Scientist: The site on this target, a DUF6894 family protein from Mesorhizobium liriopis, mixes nonpolar side chains from helix and strand with charges of both signs. A binder has to cover the greasy parts without burying a charge that has no partner. Ours is a nanobody, and numbering runs sequentially along each chain, not by an antibody scheme.

The target sequence is: MPRYFFSEFFNGGRVIDDVGKECASDADARREAVEALVPAALKANADLAGKGAYSIHVTDETGRVLFIATLSVFPLDQETTNA

The starting nanobody is: QVQLVESGGGLVQAGDSLRLSCAASGRIFSDYVMAWFRQAPGKEREFVAAIEWSGDDTYYADSVRGRFTISKDNAKNTVNLRMNSLKSEDTAIYYCAAGEDTGLRARFRAENFDYWGQGTQVTVSS

Predicted structure:
Amino acid sequence: MPRYFFSEFFNGGRVIDDVGKECASDADARREAVEALVPAALKANADLAGKGAYSIHVTDETGRVLFIATLSVFPLDQETTNA
Amino acid sequence: QVQLVESGGGLVQAGDSLRLSCAASGRIFSDYVMAWFRQAPGKEREFVAAIEWSGDDTYYADSVRGRFTISKDNAKNTVNLRMNSLKSEDTAIYYCAAGEDTGLRARFRAENFDYWGQGTQVTVSS
Repeated sequence: MPRYFFSEFFNGGRVIDDVGKECASDADARREAVEALVPAALKANADLAGKGAYSIHVTDETGRVLFIATLSVFPLDQETTNA
Repeated sequence: QVQLVESGGGLVQAGDSLRLSCAASGRIFSDYVMAWFRQAPGKEREFVAAIEWSGDDTYYADSVRGRFTISKDNAKNTVNLRMNSLKSEDTAIYYCAAGEDTGLRARFRAENFDYWGQGTQVTVSS
């Protein structure tokens, strides 16, 4: 089976996957990343407040990025927008 | 709580095989990953191999892929590492570890594992 790599990118950091996982297809690798997104963001202790995002980049064995899954929080400054 | 105890380490010659065993006492939850790490003198602890406790998926560092095989026996609460074609570079203290599976393979870093054994020494002479 093809091997896919799931590297993490977030504010102030990144964690590169040099181990990988064999998945039956690109679609299976994408599903893996989507299912992992919220648990992995919480485990990374990422500061999701404000700018930036937590992302998982799925790459193949050649290093080509196939998918990116992203969790973002966008604060809204509404101090002057009442009414 | 899980307690982990490694066994099977020893002194061998390059090219030999060795089998490490990790016995767990306590409950291993179905969403756990069991893993082997190793630490050579003067180096950081590094990932060797992992296996999902409820599934059959296995994972290997590139340096051991094709030479080492991780396996488990859920009924006996054990994880094994069969090490073939040993090299002097494989000399290290080998640790068994357990932690929650987050679904990310980049998370096979030592800080992501909650439970650790005391380690067993493997020495490969040339």

How do they meet?

Colleague: Everything I say about structures and binding comes from computed predictions, not measurements. In the binder's CDR3, L104 lies against target E8, A36, A40 and I56, while R105 and R107 form salt bridges with target E32 and E8, respectively. CDR2 residues D57 and Y59 meet target K21, and framework residues F47, D62 and R65 cover target V19 and R3.

Scientist: Each round edits the binder, starting from the best design so far and being compared with it. What does R107I do in CDR3?

Colleague: It is predicted to impair binding. Besides pairing with target E8, the arginine rests against K43 and A44 and hydrogen bonds to the A40 backbone. Isoleucine can make neither polar interaction, which may explain why the variant has no reliable placement on the target.

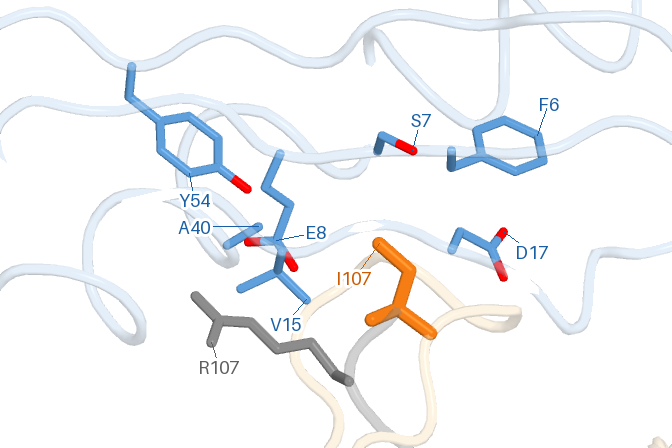
Binder edit R107I, with the old side chain in gray, the new one in orange, and target residues including E8, V15 and A40 in blue. Each close-up shows one of several predicted models, with close polar atoms joined by dashes; the discussion ignores those that don't recur across predictions.

Scientist: And a polar residue there, R107N?

Colleague: Computed binding goes down, and the docking is again uncertain. Asparagine can form hydrogen bonds, but it is neutral and probably too short to link target E8 and A40 as arginine does.

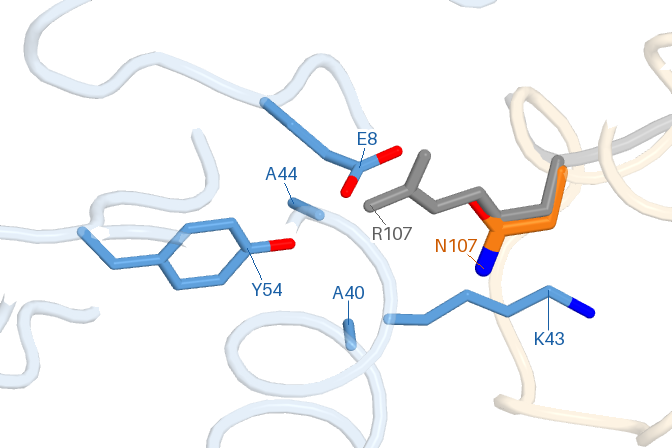
R107N beside target E8, A40, K43 and A44.

Scientist: What about L104T, R105G and R109Y together in CDR3?

Colleague: The calculation disfavors the set. It removes the leucine lying against target A36 and I56, the arginine paired with E32, and another arginine that only grazes V15. No dependable complex emerges, and the blame can't be assigned to any single edit.

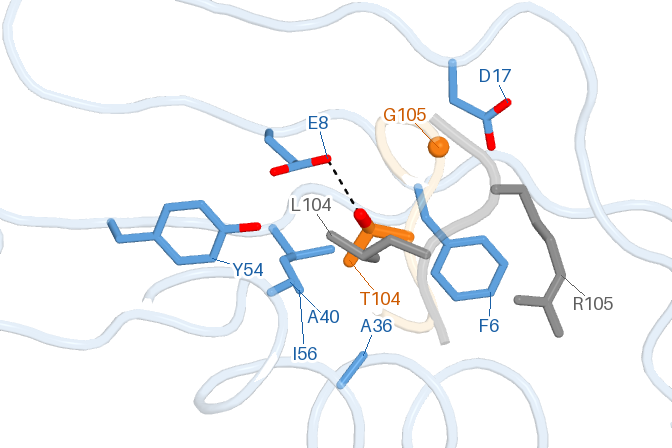
L104T and R105G with target F6, E8, A36 and I56.

Scientist: How does R105P fare by itself?

Colleague: It is predicted to improve binding, and it is carried forward. R105 pairs with target E32 but also presses against the positive K21. Proline lies against target V19 and G20 instead, and binder E52 gains a salt bridge to K21, though L104 loses touch with target A40. Relief of the repulsion plausibly outweighs the lost pairing, and proline may also stiffen the loop.

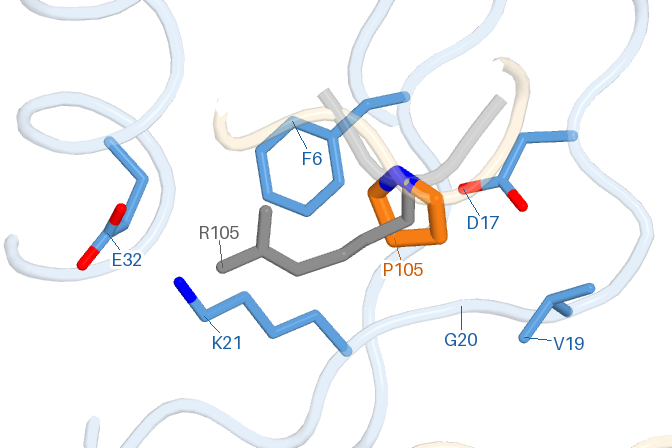
R105P near target V19, G20, K21 and E32.

Scientist: What happens next door with L104F?

Colleague: That variant is predicted to bind worse. Leucine now nestles among target F6, E8, A36 and I56, whereas with phenylalanine the binder finds no convincing position. Both are hydrophobic, so I infer that the larger, flat ring is the wrong shape for this hollow.

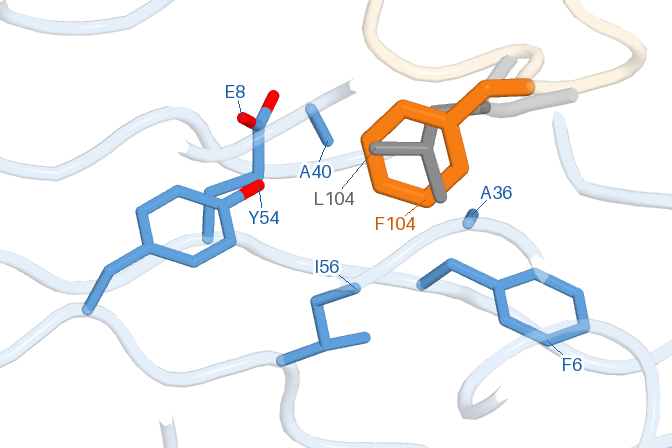
L104F among target F6, E8, A36 and I56.

Scientist: And F108H, further along CDR3?

Colleague: It is disfavored by the calculation, with no settled binding geometry. F108 only brushes target V19, so its contacts don't explain the result. It might support the loop's own fold in a way the more polar histidine can't.

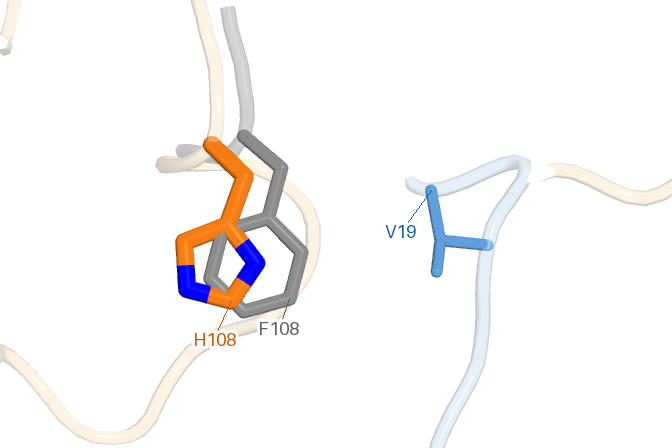
F108H next to target V19.

Scientist: What does T102W do in the same loop?

Colleague: Computed binding goes up, so the best design so far now has R105P and T102W. At this stage threonine just skims target A36 and K43, while tryptophan lies against K43 and A44. Its broad ring probably covers the alanine and the lysine's hydrocarbon stem better. The gain comes although binder A106 loses contact with target V15 and R107 sits less snugly on target E8, keeping the salt bridge.

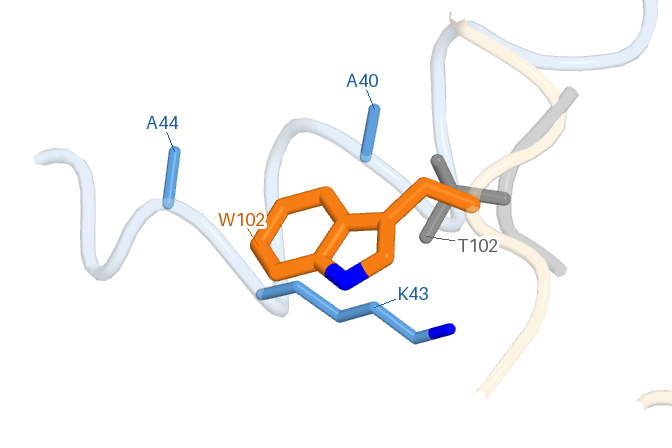
T102W with target A40, K43 and A44.

Scientist: Over in CDR2, what about Y59R?

Colleague: It is predicted to bind far worse. Tyrosine lies along target K21, and an aromatic face is a good partner for lysine. Arginine removes that ring and brings a like charge, either of which could be why the complex becomes poorly defined.

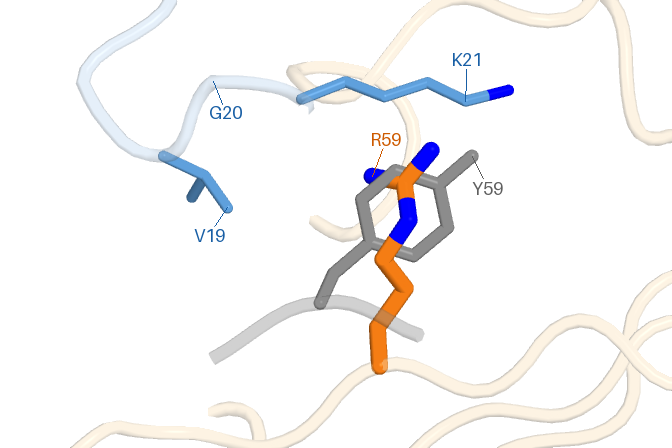
Y59R beside target V19, G20 and K21.

Scientist: Back in CDR3, how does R109F do?

Colleague: Computed binding drops sharply. Phenylalanine makes fuller contact with target V15 than arginine does, and binder R107 settles back against target E8, so the contacts don't account for the loss. Added contact does not guarantee a better prediction.

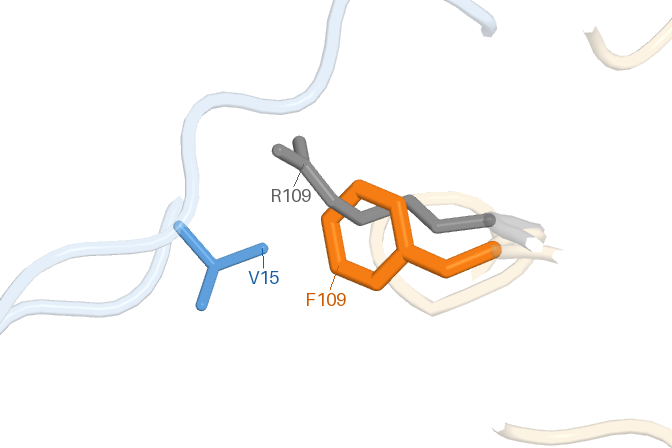
R109F next to target V15.

Scientist: What is the outcome for R107H?

Colleague: Predicted binding is about unchanged, and arginine stays. Histidine replaces the salt bridge to target E8 with a hydrogen bond and rests against E8 and V15. That suggests a well-placed hydrogen bond plus close contact can stand in for the charge pair.

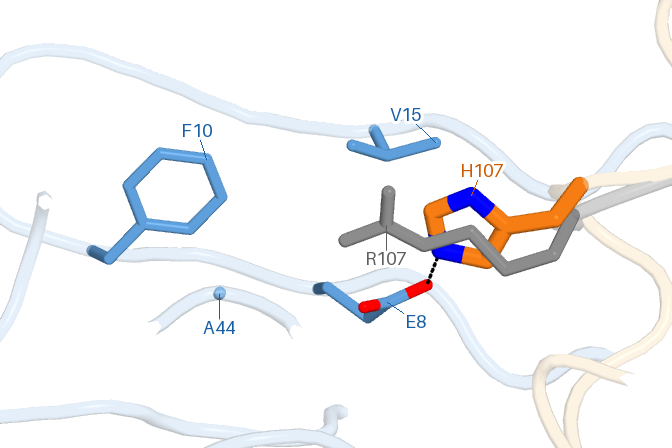
R107H with target E8, F10, V15 and A44.

Scientist: And Y59L in CDR2?

Colleague: The calculation strongly disfavors it, and can't place the binder with any certainty. Leucine is uncharged, so repulsion can't be the common explanation for this result and Y59R. More likely, target K21 is best matched by tyrosine's flat ring, which both edits remove.

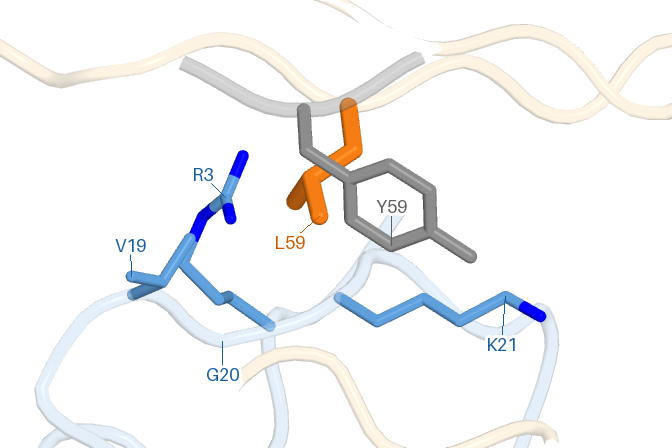
Y59L near target R3, V19, G20 and K21.

Scientist: Suppose D57R in CDR2 comes with D101Y and A106G in CDR3?

Colleague: Together they are predicted to bind better, and all three join the best design so far. D57 pairs with target K21 but sits near the negative E32. R57 reverses that, pairing with E32 while lying against the positive K21. Position 101 trades a faint contact with target K43 for one with K21, and G106 only skirts target V15, I16 and D17, where alanine rests on D17.

Elsewhere, the binder's G103 backbone gains a hydrogen bond to target K21, P105 reaches that lysine too, and Y59 extends to target V19. The loops may be seating more closely, but no edit can be credited alone.

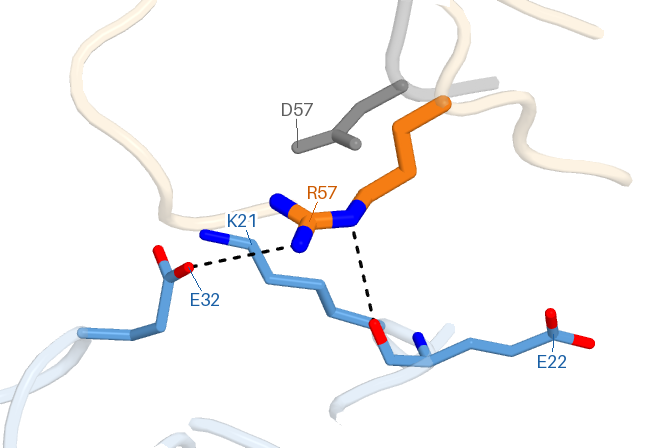
D57R with target K21, E22 and E32.

Scientist: What comes of Y101L, G103D and R107K, all in CDR3?

Colleague: They are predicted to impair binding severely, leaving no trustworthy arrangement. Y101 hardly meets the target, but G103 hydrogen bonds to target K21, and R107 pairs with E8 while leaning on V15. Those two positions are the likelier suspects, though this round can't separate the edits.

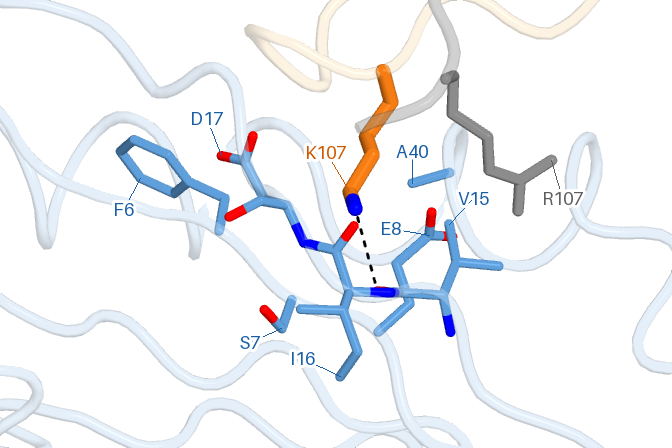
R107K near target F6, E8, V15 and D17.

Scientist: Then what about G103D alone?

Colleague: Computed binding falls steeply, so this edit suffices for a large loss. An aspartate near target K21 might look attractive, but glycine makes its hydrogen bond through the backbone, and the variant has no clear docking. I suspect a side chain crowds the spot or disturbs a turn that needs glycine.

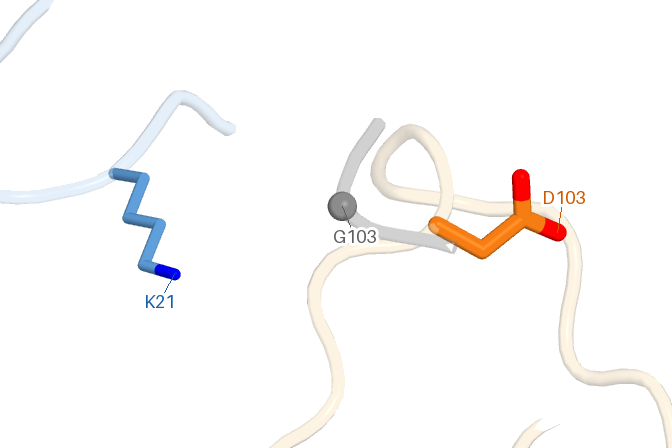
G103D beside target K21.

Scientist: How about the CDR3 combination L104V, G106I and R107N?

Colleague: It is predicted to bind much worse. V104 keeps target F6 and meets E32, but gives up E8, A36 and I56, while I106 moves in against F6, E8 and I56. N107 has no lasting contact, and binder R109 takes over target E8 and V15.

W102 gains target A36, but R57 loses its salt bridge to target E32, and R65 and P105 lose their close contacts with target R3 and D17. It looks as if the loop shifts to refill the hollow at a cost to the wider interface, with no single edit isolated as the cause.

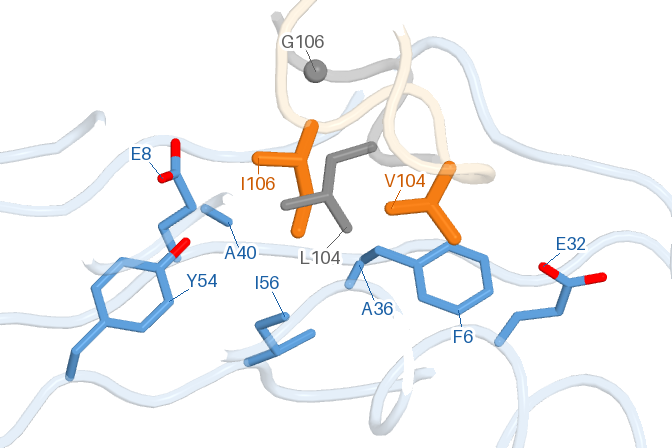
L104V and G106I among target F6, E8, E32 and I56.

Scientist: What do R57I and Y59W in CDR2 do alongside L104W in CDR3?

Colleague: They are heavily disfavored by the calculation, and the binding mode is unresolved. Isoleucine can't pair with target E32, and bulky tryptophans replace both the tyrosine on V19 and K21 and the leucine among F6, A36 and I56. Crowding at 104 would agree with L104F, but any of these edits could contribute.

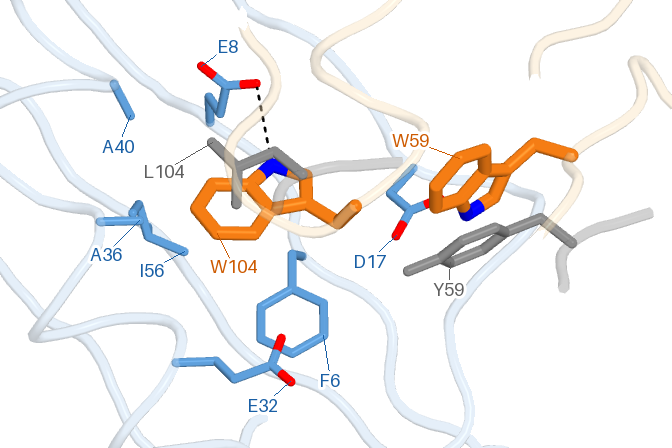
L104W and Y59W with target F6, E8, E32, A36 and I56.

Scientist: And R107K on its own?

Colleague: Computed binding goes down. Lysine keeps the salt bridge to target E8 but lacks arginine's contact with V15, so charge alone seems insufficient. Arginine and histidine both offer a flat group that can bond to E8 and touch neighboring residues, a combination that lysine, isoleucine and the short asparagine apparently don't achieve.

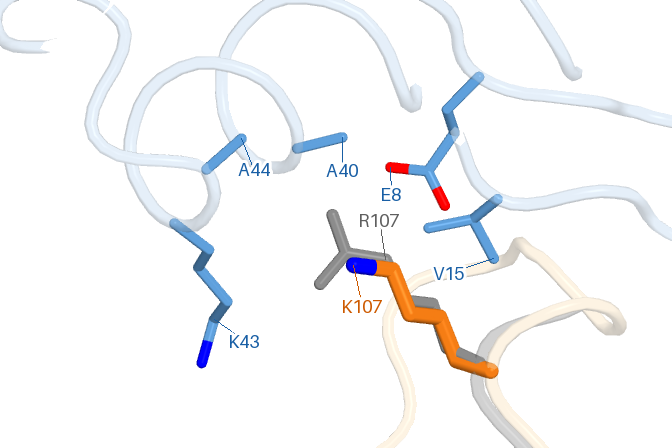
R107K beside target E8, V15, A40 and K43.

Scientist: What about W102A, G103N and F108R in CDR3?

Colleague: That design is predicted to bind far worse, with no credible fit to the target. It removes the ring now covering target P39, A40 and K43, adds a side chain to the glycine bonded to K21, and puts a charge in place of the phenylalanine near V19. Earlier rounds make each a plausible cause, but their shares are unknown.

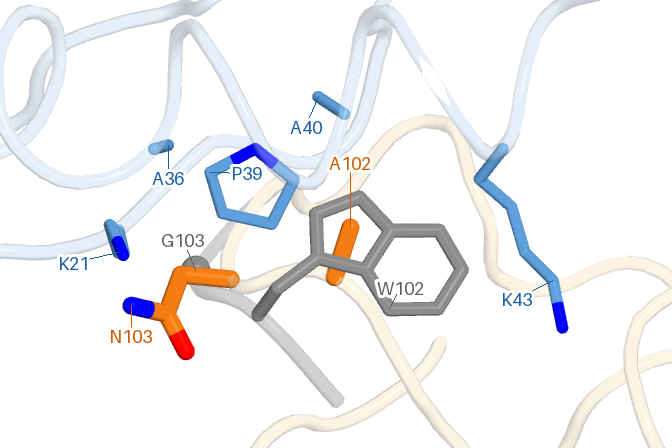
W102A and G103N with target K21, P39, A40 and K43.

Scientist: What does reversing a CDR3 charge with R109E do?

Colleague: It is predicted to impair binding. In the best design so far, R109 hydrogen bonds to the backbone of target I16, while glutamate makes no persistent contact. Glutamate can't donate a hydrogen bond as arginine does, and the acidic target D17 and E8 may make the area unwelcoming.

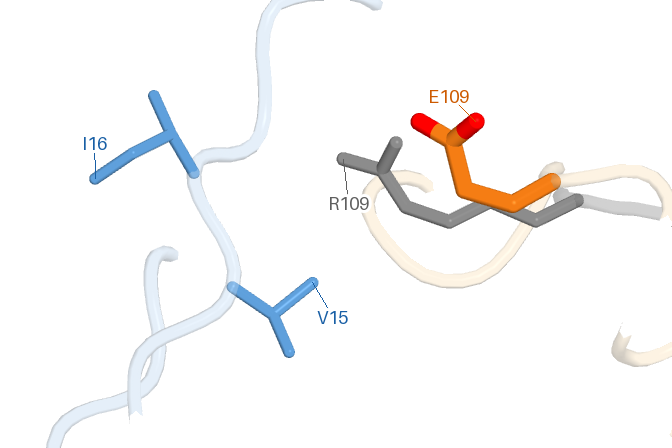
R109E near target V15 and I16.

Scientist: Which design is best overall?

Colleague: The one carrying D57R, D101Y, T102W, R105P and A106G. It is predicted to bind far better than the start, although its modelled interface is only moderately confident.

Its sequence is: QVQLVESGGGLVQAGDSLRLSCAASGRIFSDYVMAWFRQAPGKEREFVAAIEWSGDRTYYADSVRGRFTISKDNAKNTVNLRMNSLKSEDTAIYYCAAGEYWGLPGRFRAENFDYWGQGTQVTVSS

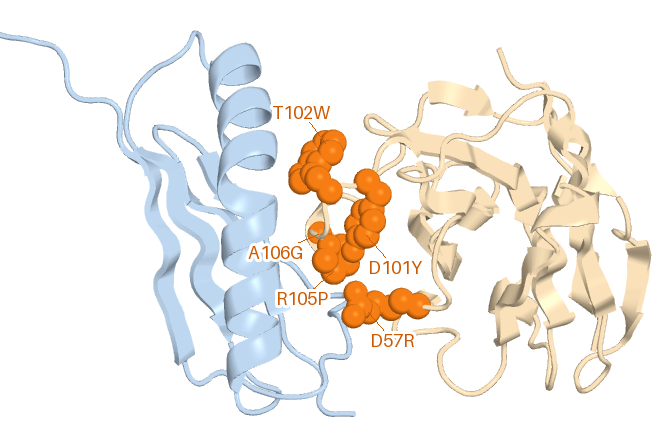
The whole final complex, with the target in pale blue, the binder in pale orange, and side chains that differ from the start as orange spheres.

Scientist: So what does this target want from a binder?

Colleague: The predictions favor leucine at binder position 104, fitted among target F6, E8, A36 and I56, and a broad aromatic at 102 over the helix at P39, A40 and K43. At 107 they favor a flat hydrogen bond donor reaching target E8, with arginine and histidine about equal where compared.

Around target K21 they favor tyrosine at 59, glycine at 103 and proline at 105. Arginine at 57, paired with target E32, is supported only as part of a set with Y101 and G106. Binder F108 and R109 are worth keeping despite their modest contacts. Framework F47, D62 and R65 hold target V19 and R3, though no edit tests them.

The calculations argue against arginine at 105 beside target K21, losing the ring at 59, an aspartate at 103, a bulky aromatic at 104, and treating lysine as equivalent to arginine at 107. On this mixed surface, they favor side chains whose shape fits as well as their charge.